Designing a minibinder against a RidA family protein

The target is a RidA family protein from Acetobacteraceae.

Target sequence: MFELKKTVAGLTIMTGMAGAVPAWADDGIVRHSAGKFPIASSIEVPAGASTIYLSGMGAPVQDKKADPHTLAAYGDTQAQTFAALLRIQDELKKLGLGMGDVVQMHIYMVDDPKLGKLDFDGMMKAYTQFYGTDKQLNLPVRSAFGVARLANPGWLVEIEVIAVRIPAK

Starting binder sequence: SEAKAVRRRLKELLESGRKDEAVALFKAFVEKHPDEVSEIYSLAGHLIKDPDTFRIVARFLIDFLDEHAQ

Predicted starting complex, target first:
Amino acid sequence: MFELKKTVAGLTIMTGMAGAVPAWADDGIVRHSAGKFPIASSIEVPAGASTIYLSGMGAPVQDKKADPHTLAAYGDTQAQTFAALLRIQDELKKLGLGMGDVVQMHIYMVDDPKLGKLDFDGMMKAYTQFYGTDKQLNLPVRSAFGVARLANPGWLVEIEVIAVRIPAK
Amino acid sequence: SEAKAVRRRLKELLESGRKDEAVALFKAFVEKHPDEVSEIYSLAGHLIKDPDTFRIVARFLIDFLDEHAQ
């Protein structure tokens, strides 16, 4: 008798809760929108998820004839951001994950020497090929900011992500 | 090598303004050699710097490489 009342009340509460908090996840991960900007404002990860930390990645060499310690080997901010994100996608796939499993992203940027400033527009043009499309609505929380230098002096961008894996049932 | 020949032809097409043919050549190389990641990045470098071809090439690579490991 008492247990049946709790079960019925629990089901009613759970049904009513569906309209109160946005729930983007089918796996218990809750992502809160930052509006039209293609990042999450916050992400809640349930207990039992594995946390996967990827090393920061920059673009691979694109011009093999150029010195690999110079900008000439890698391209501009847009090209480097695209290549770095594609590299991350490939690495996640080797782990059985995808870009939609990323929960946190740091984009470390160096000034574009031709612009004399951070090329945020170029970074965003590349980023929005991976996130906020019809095929990828799972958005990470993200910070993007300037640094004085990266370990490879040819890099304008290095990207570090954290992904999560929900255990198989 | 095939990658070297494709790179030469791709540059010629881009220099001639034949961007649709350059994109088609690149797509054919990727479909034939999906595991040659270093060569794919190197060839893509010519197309992702060009604003007229960037979005097409970006969408293609994202979708193709996501589906590659069958």

Nothing here has been measured: every structure and every effect on binding is a computed prediction.

1. How do the binder mutations Arg55Gln, Ile62Leu and Asp63Leu together rate against the starting design, the first reference? Prediction: very harmful to binding, most likely. In the reference's fourth helix, Ile62 rests against target Phe82, Gln129 and Phe130, Asp63 forms a salt bridge with target Lys135, and Arg55 only grazes target Gln129. The mutant cannot be placed reliably on the target. Losing the charge pair or reshaping the side chain at 62 could be responsible, but neither is tested alone.

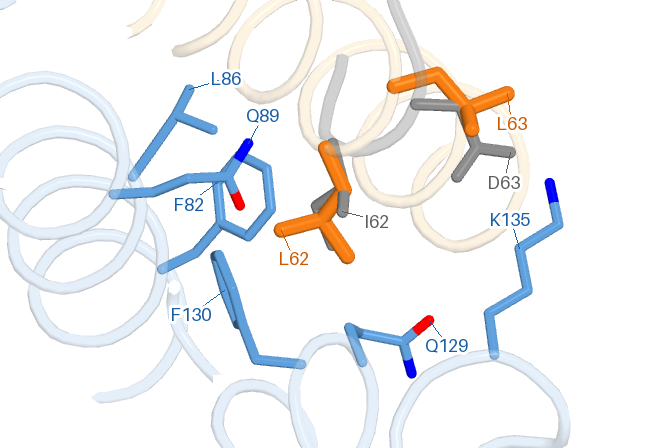
Ile62Leu and Asp63Leu overlaid on the reference pose, with old side chains in gray, new ones in orange and target residues, including Phe82, Phe130 and Lys135, in blue. These views use one predicted model apiece and draw its polar contacts as dashes; the text follows the consensus of the predictions, so the two can differ.

2. How does Gly45Leu change binding? Prediction: it boosts binding, and the mutant becomes the reference. Gly45, in the binder's third helix, only brushes target Gln62, while leucine also reaches lightly to target Ala79. Binder Tyr41 gains packing against target Gln62, although binder Ile48 loses it against target Phe82. Leucine may help by starting to fill an open space, or by supporting the helix better than glycine.

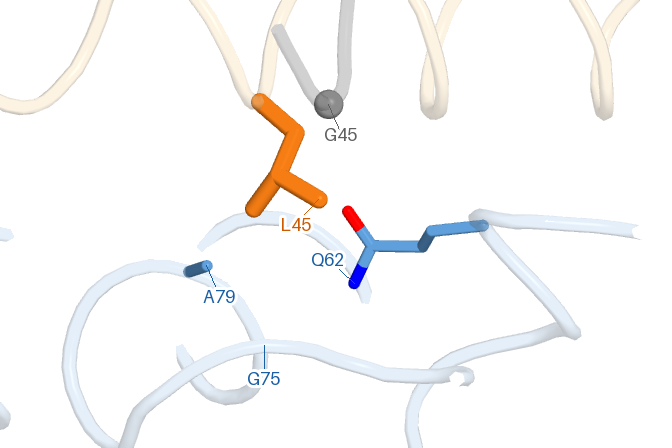
Gly45Leu with target Gln62, Gly75 and Ala79.

3. Is the mutant with Tyr41Phe, Leu45Tyr and Gln70Asn better, worse or the same as the reference? Prediction: better, and all three mutations are carried forward. Binder Tyr45 lies against target loop residues Gln62 and Gly75, where leucine made only light contacts. Binder Phe41, lacking the hydroxyl, keeps target Leu86 but gives up Pro60 and Gln62, and the binder's last residue still just grazes target Lys93. Elsewhere, binder Ile48 regains target Phe82 and binder Asp66 gains a hydrogen bond to target Gln89. The broad ring at 45 plausibly helps, though its share is not isolated.

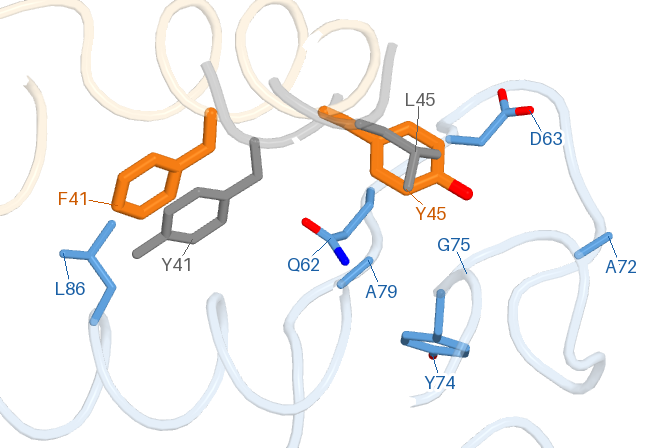
Tyr41Phe and Leu45Tyr with target residues including Gln62, Gly75 and Leu86.

4. What is the consequence of Tyr45Lys for target engagement? Prediction: probably much weaker engagement, so the reference stays. Tyrosine's packing gives way to glancing contacts with target Gln62, Asp63, Ala72 and Gly75. Binder Phe41 gains contacts, but binder Ile48 comes away from target Phe82. A flexible, charged chain seems a poor substitute for a ring here, and it forms no salt bridge with the target's nearby Asp63.

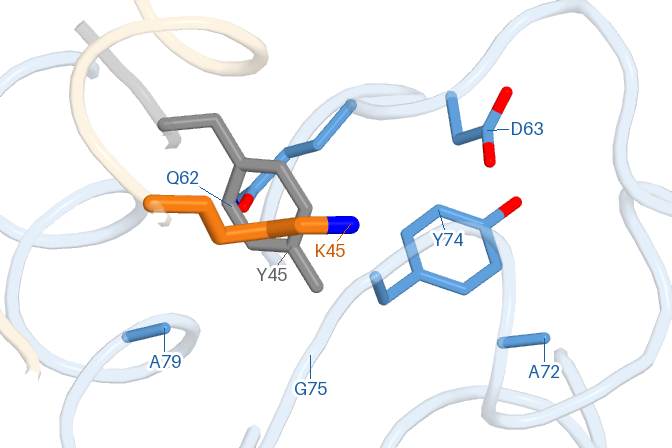
Tyr45Lys with target residues including Gln62, Asp63, Ala72 and Gly75.

5. If Tyr45Val and Leu61Ile were made, what would happen to the binder's grip? Prediction: it would loosen greatly, and neither is kept. Binder Val45 holds on to target Gln62 but no longer covers Gly75. Binder Ile61, in the fourth helix, meets target Phe82 and Leu86 just as leucine does. Shorter reach at 45 may matter, as may putting two beta-branched residues into helices, which generally accommodate them less well.

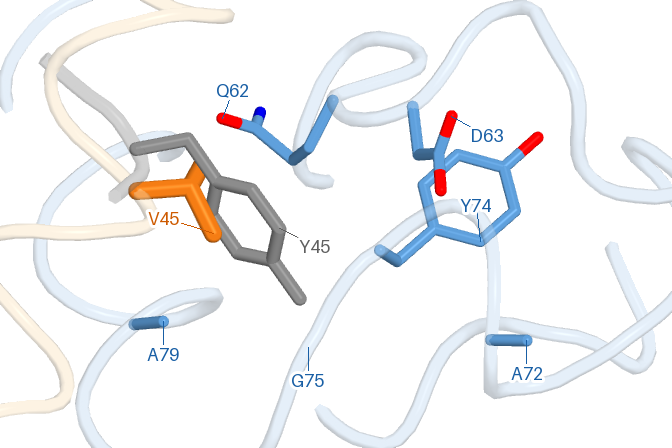
Tyr45Val with target residues including Gln62 and Gly75.

6. How would you characterise the impact of Tyr45Glu on the bound state? Prediction: it is strongly destabilised, and tyrosine stays. No dependable bound arrangement emerges once the ring lying against target Gln62 and Gly75 is replaced. Repulsion from target Asp63 is conceivable, but lysine also fares badly, so lost packing and the cost of shielding a charge from water are more consistent explanations.

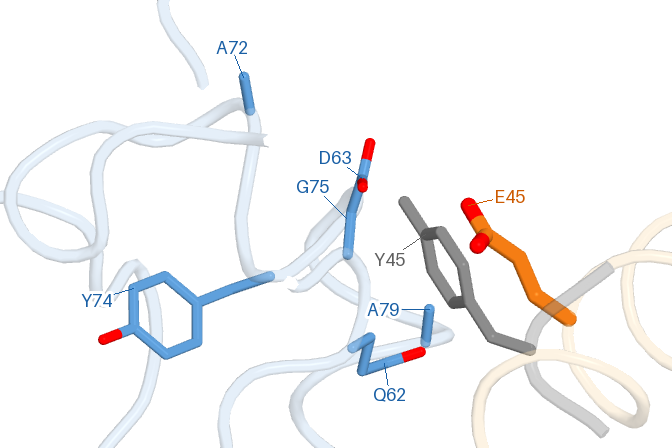
Tyr45Glu with target residues including Gln62, Asp63 and Gly75.

7. How do Phe41Ile, Ala58Ile and Leu61Phe rate as a combined modification? Prediction: very harmful to binding, most likely, and the reference stands. In the reference, binder Phe41 contacts target Leu86, binder Ala58 sits against target Phe82 and Gln129, and binder Leu61 spans target Phe82 and Leu86. The mutant's placement is uncertain. Enlarging two neighbours of target Phe82 may crowd a snug hydrophobic patch, though losing the ring at 41 could also contribute.

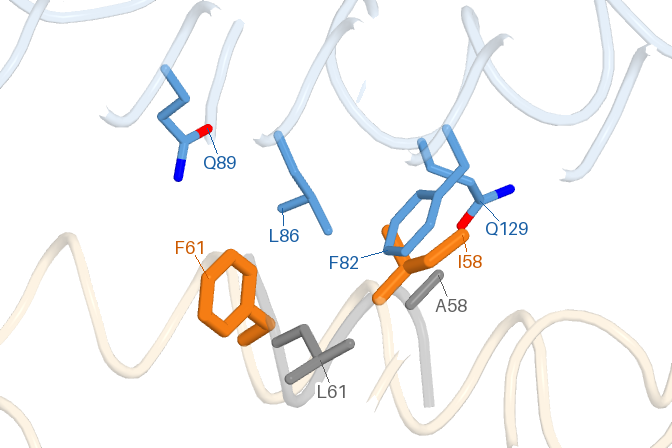
Ala58Ile and Leu61Phe with target Phe82, Leu86, Gln89 and Gln129.

8. Briefly, how do Tyr45Leu and Arg55Pro change binding? Prediction: they erode it, and both are dropped. Binder Leu45 retains target Gln62 but not Gly75, while binder Pro55, like the arginine, hardly meets the target. Binder Lys4 also comes close to the like-charged target Lys65. Reduced loop coverage, that repulsion and proline's tendency to disturb helices are all possible causes.

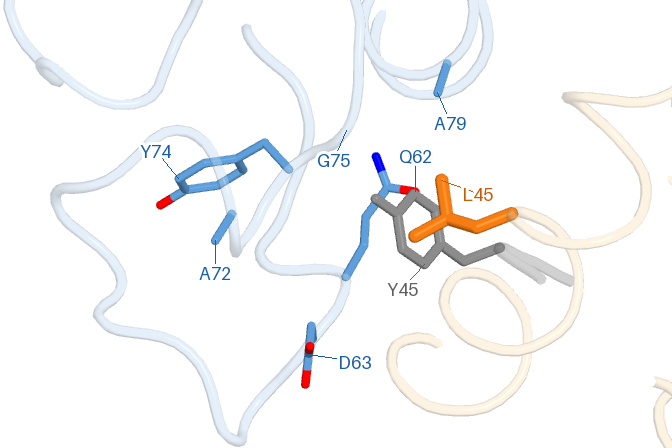
Tyr45Leu with target residues including Gln62, Gly75 and Ala79.

9. Is the Leu65Gly mutant better, worse or the same as the reference for binding? Prediction: worse, so it is set aside. Leu65, late in the binder's fourth helix, leans on target Leu86 and Gln89, whereas glycine only skims target Gln89 and Lys93. Binder Phe54 loses target Lys125 and Ala126, although binder Phe41 gains target Pro60, Ala83 and Arg87. Removing the side chain probably costs both local packing and helix stability.

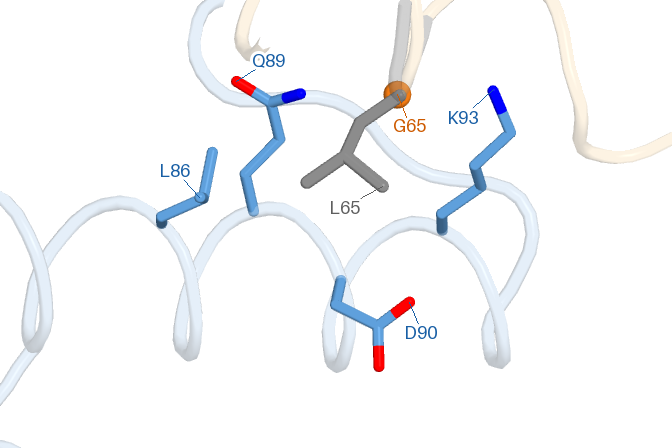
Leu65Gly with target Leu86, Gln89, Asp90 and Lys93.

10. What do Leu65Thr and Asp66Glu mean for target engagement? Prediction: probably stronger engagement, making this mutant the reference. Binder Thr65 keeps target Gln89 and trades Leu86 for Asp90. Binder Glu66 preserves a backbone hydrogen bond to target Lys93 but loses aspartate's bond to Gln89. Binder Phe41 gains the same contacts as with Leu65Gly, so those alone cannot explain the result. A small polar side chain may suit this polar stretch of target helix, but either mutation could be responsible.

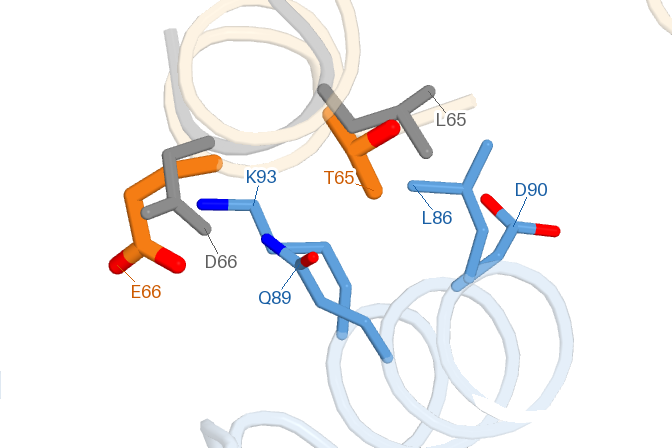
Leu65Thr and Asp66Glu with target Leu86, Gln89, Asp90 and Lys93.

11. If Glu67Arg and His68Arg were made, how would the binder's grip respond? Prediction: it would loosen sharply, and the reference is unchanged. Binder Glu67 has no lasting target contact, and His68, in the loop after it, only brushes target Lys93. The mutant has no trustworthy bound structure. Extra positive charge near that lysine may be unfavorable, but the sparse contacts do not establish a cause.

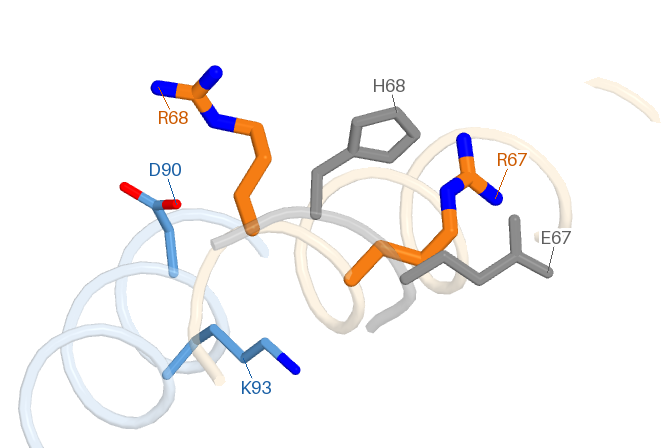
Glu67Arg and His68Arg overlaid on the reference pose, with target Asp90 and Lys93.

12. What impact do Arg8Lys, Arg55Lys and His68Arg have on the bound state? Prediction: it is greatly destabilised, and none is kept. Binder position 8, in the first helix, makes no steady contact with either side chain, and position 55 still only grazes target Gln129. Binder Arg68 actually gains a salt bridge to target Asp90, so the contacts do not explain the decline.

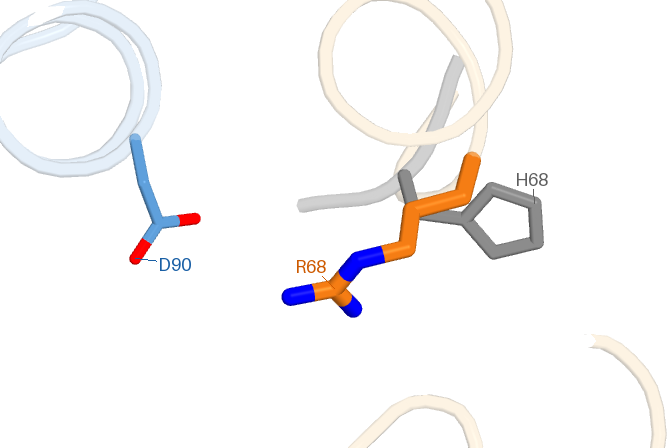
His68Arg with target Asp90.

13. How does His68Arg rate on its own? Prediction: very harmful to binding, most likely, so histidine stays. Although the histidine scarcely reaches target Lys93, replacing it leaves the binder without a reliable placement. This mutation alone is enough for a large loss, and it may account for the previous two mutants as well. Whether charge, bulk or an effect on the helix end is responsible remains unclear.

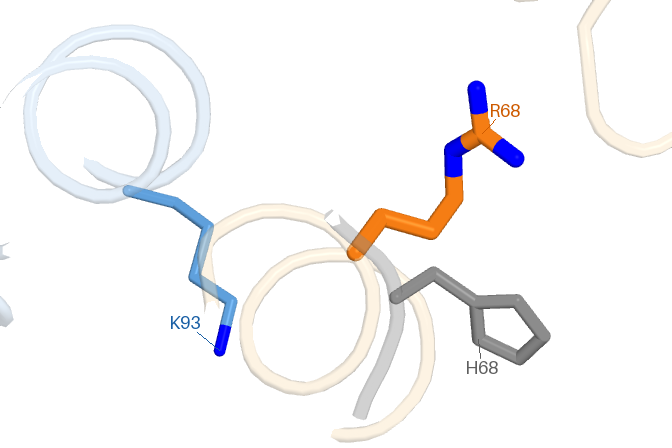
His68Arg overlaid on the reference pose, with target Lys93.

14. In short, how do Val37Thr and Ile40Leu change binding? Prediction: they leave it about as it is, and the reference is retained. Neither original residue, both in the binder's third helix, touches the target steadily. Binder Thr37 does not either, and Leu40 only just reaches target Leu86. These modest mutations seem to be tolerated because they lie outside the main contact surface.

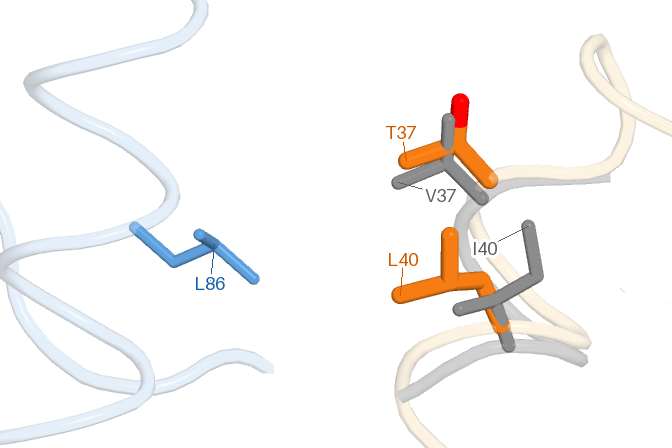
Val37Thr and Ile40Leu with target Leu86.

15. Is the mutant with Ile62Gln, Asp63Trp and Glu66Gln better, worse or the same as the reference? Prediction: far worse, and it is discarded. No convincing complex is modelled. A polar side chain replaces the isoleucine that sits against target Phe82 and Phe130, and tryptophan cannot make the salt bridge to target Lys135. Binder Glu66 bonds to target Lys93 through the backbone, which glutamine could in principle also do. As in the first mutant, positions 62 and 63 are plausible causes that cannot be separated.

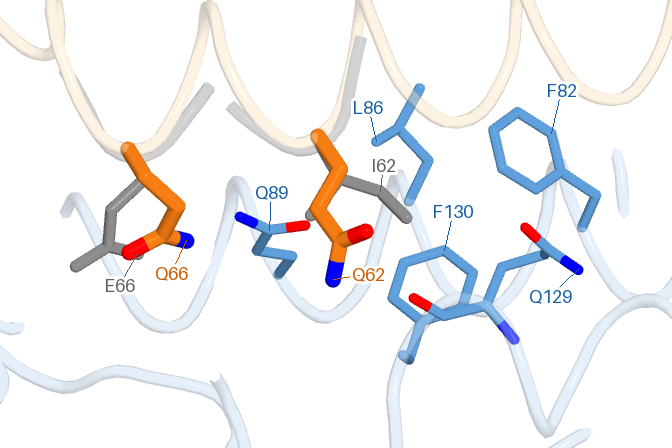
Ile62Gln and Glu66Gln overlaid on the reference pose, with target residues including Phe82, Gln89 and Phe130.

16. What follows from Phe41Met, Tyr45Asn and Arg59Met for target engagement? Prediction: probably much weaker engagement, so the reference holds. Binder position 41 shifts from target Pro60, Ala83, Leu86 and Arg87 to Gln62, Phe82 and Ala83. Binder Asn45 offers a hydrogen bond to target Gln62 in place of tyrosine's broad packing, and binder Met59 loses arginine's hydrogen bond to the backbone of target Gln129. The new contacts apparently fail to make up for the combined losses.

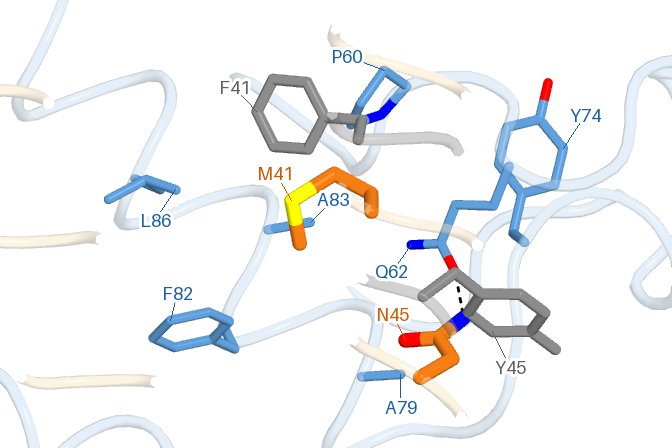
Phe41Met and Tyr45Asn with target residues including Pro60, Gln62, Phe82 and Ala83.

The best design overall is mutant 10, which is predicted to bind far better than the start. Relative to the start, it carries Tyr41Phe, Gly45Tyr, Leu65Thr, Asp66Glu and Gln70Asn.

Final binder sequence: SEAKAVRRRLKELLESGRKDEAVALFKAFVEKHPDEVSEIFSLAYHLIKDPDTFRIVARFLIDFTEEHAN

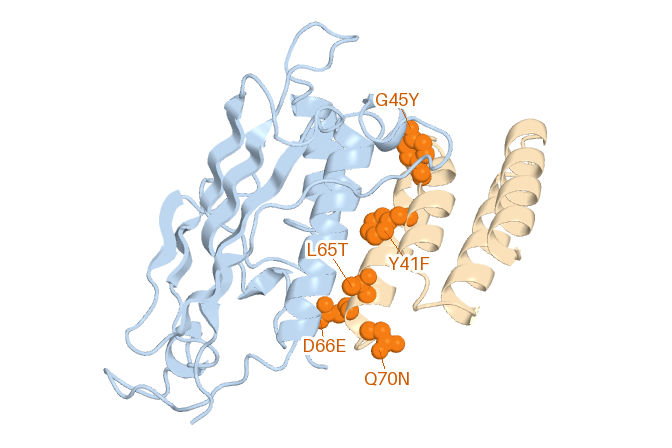
The whole final complex, with the target in pale blue, the binder in pale orange and side chains that differ from the start as orange spheres.

The predictions favor a binder that covers the target helix bearing Phe82 and Leu86 with hydrophobic side chains: binder Phe41, Ile48, Phe54, Leu61 and Ile62, with a small alanine at 58. At binder position 45 they favor tyrosine, whose ring spreads over target Gln62, Asp63, Gly75 and Ala79 in the final complex.

Polar contacts surround this center. On one side, binder Ser38 and Glu39 pair with target Lys64, and binder Ser42 bonds to the backbone of target Gln62. On the other, binder Arg59 bonds to the backbone of target Gln129, and the acidic binder Asp63 pairs with target Lys135. Binder Thr65 and Glu66 are favored as a pair beside target Gln89, Asp90 and Lys93.

The clearest things to avoid, each predicted from a single mutation, are lysine or glutamate at binder position 45, glycine at 65 and arginine at 68. With less certainty, because the mutations come in groups, the predictions also disfavor smaller side chains at 45, bulkier ones at 58 and 61, and replacing Ile62 and Asp63.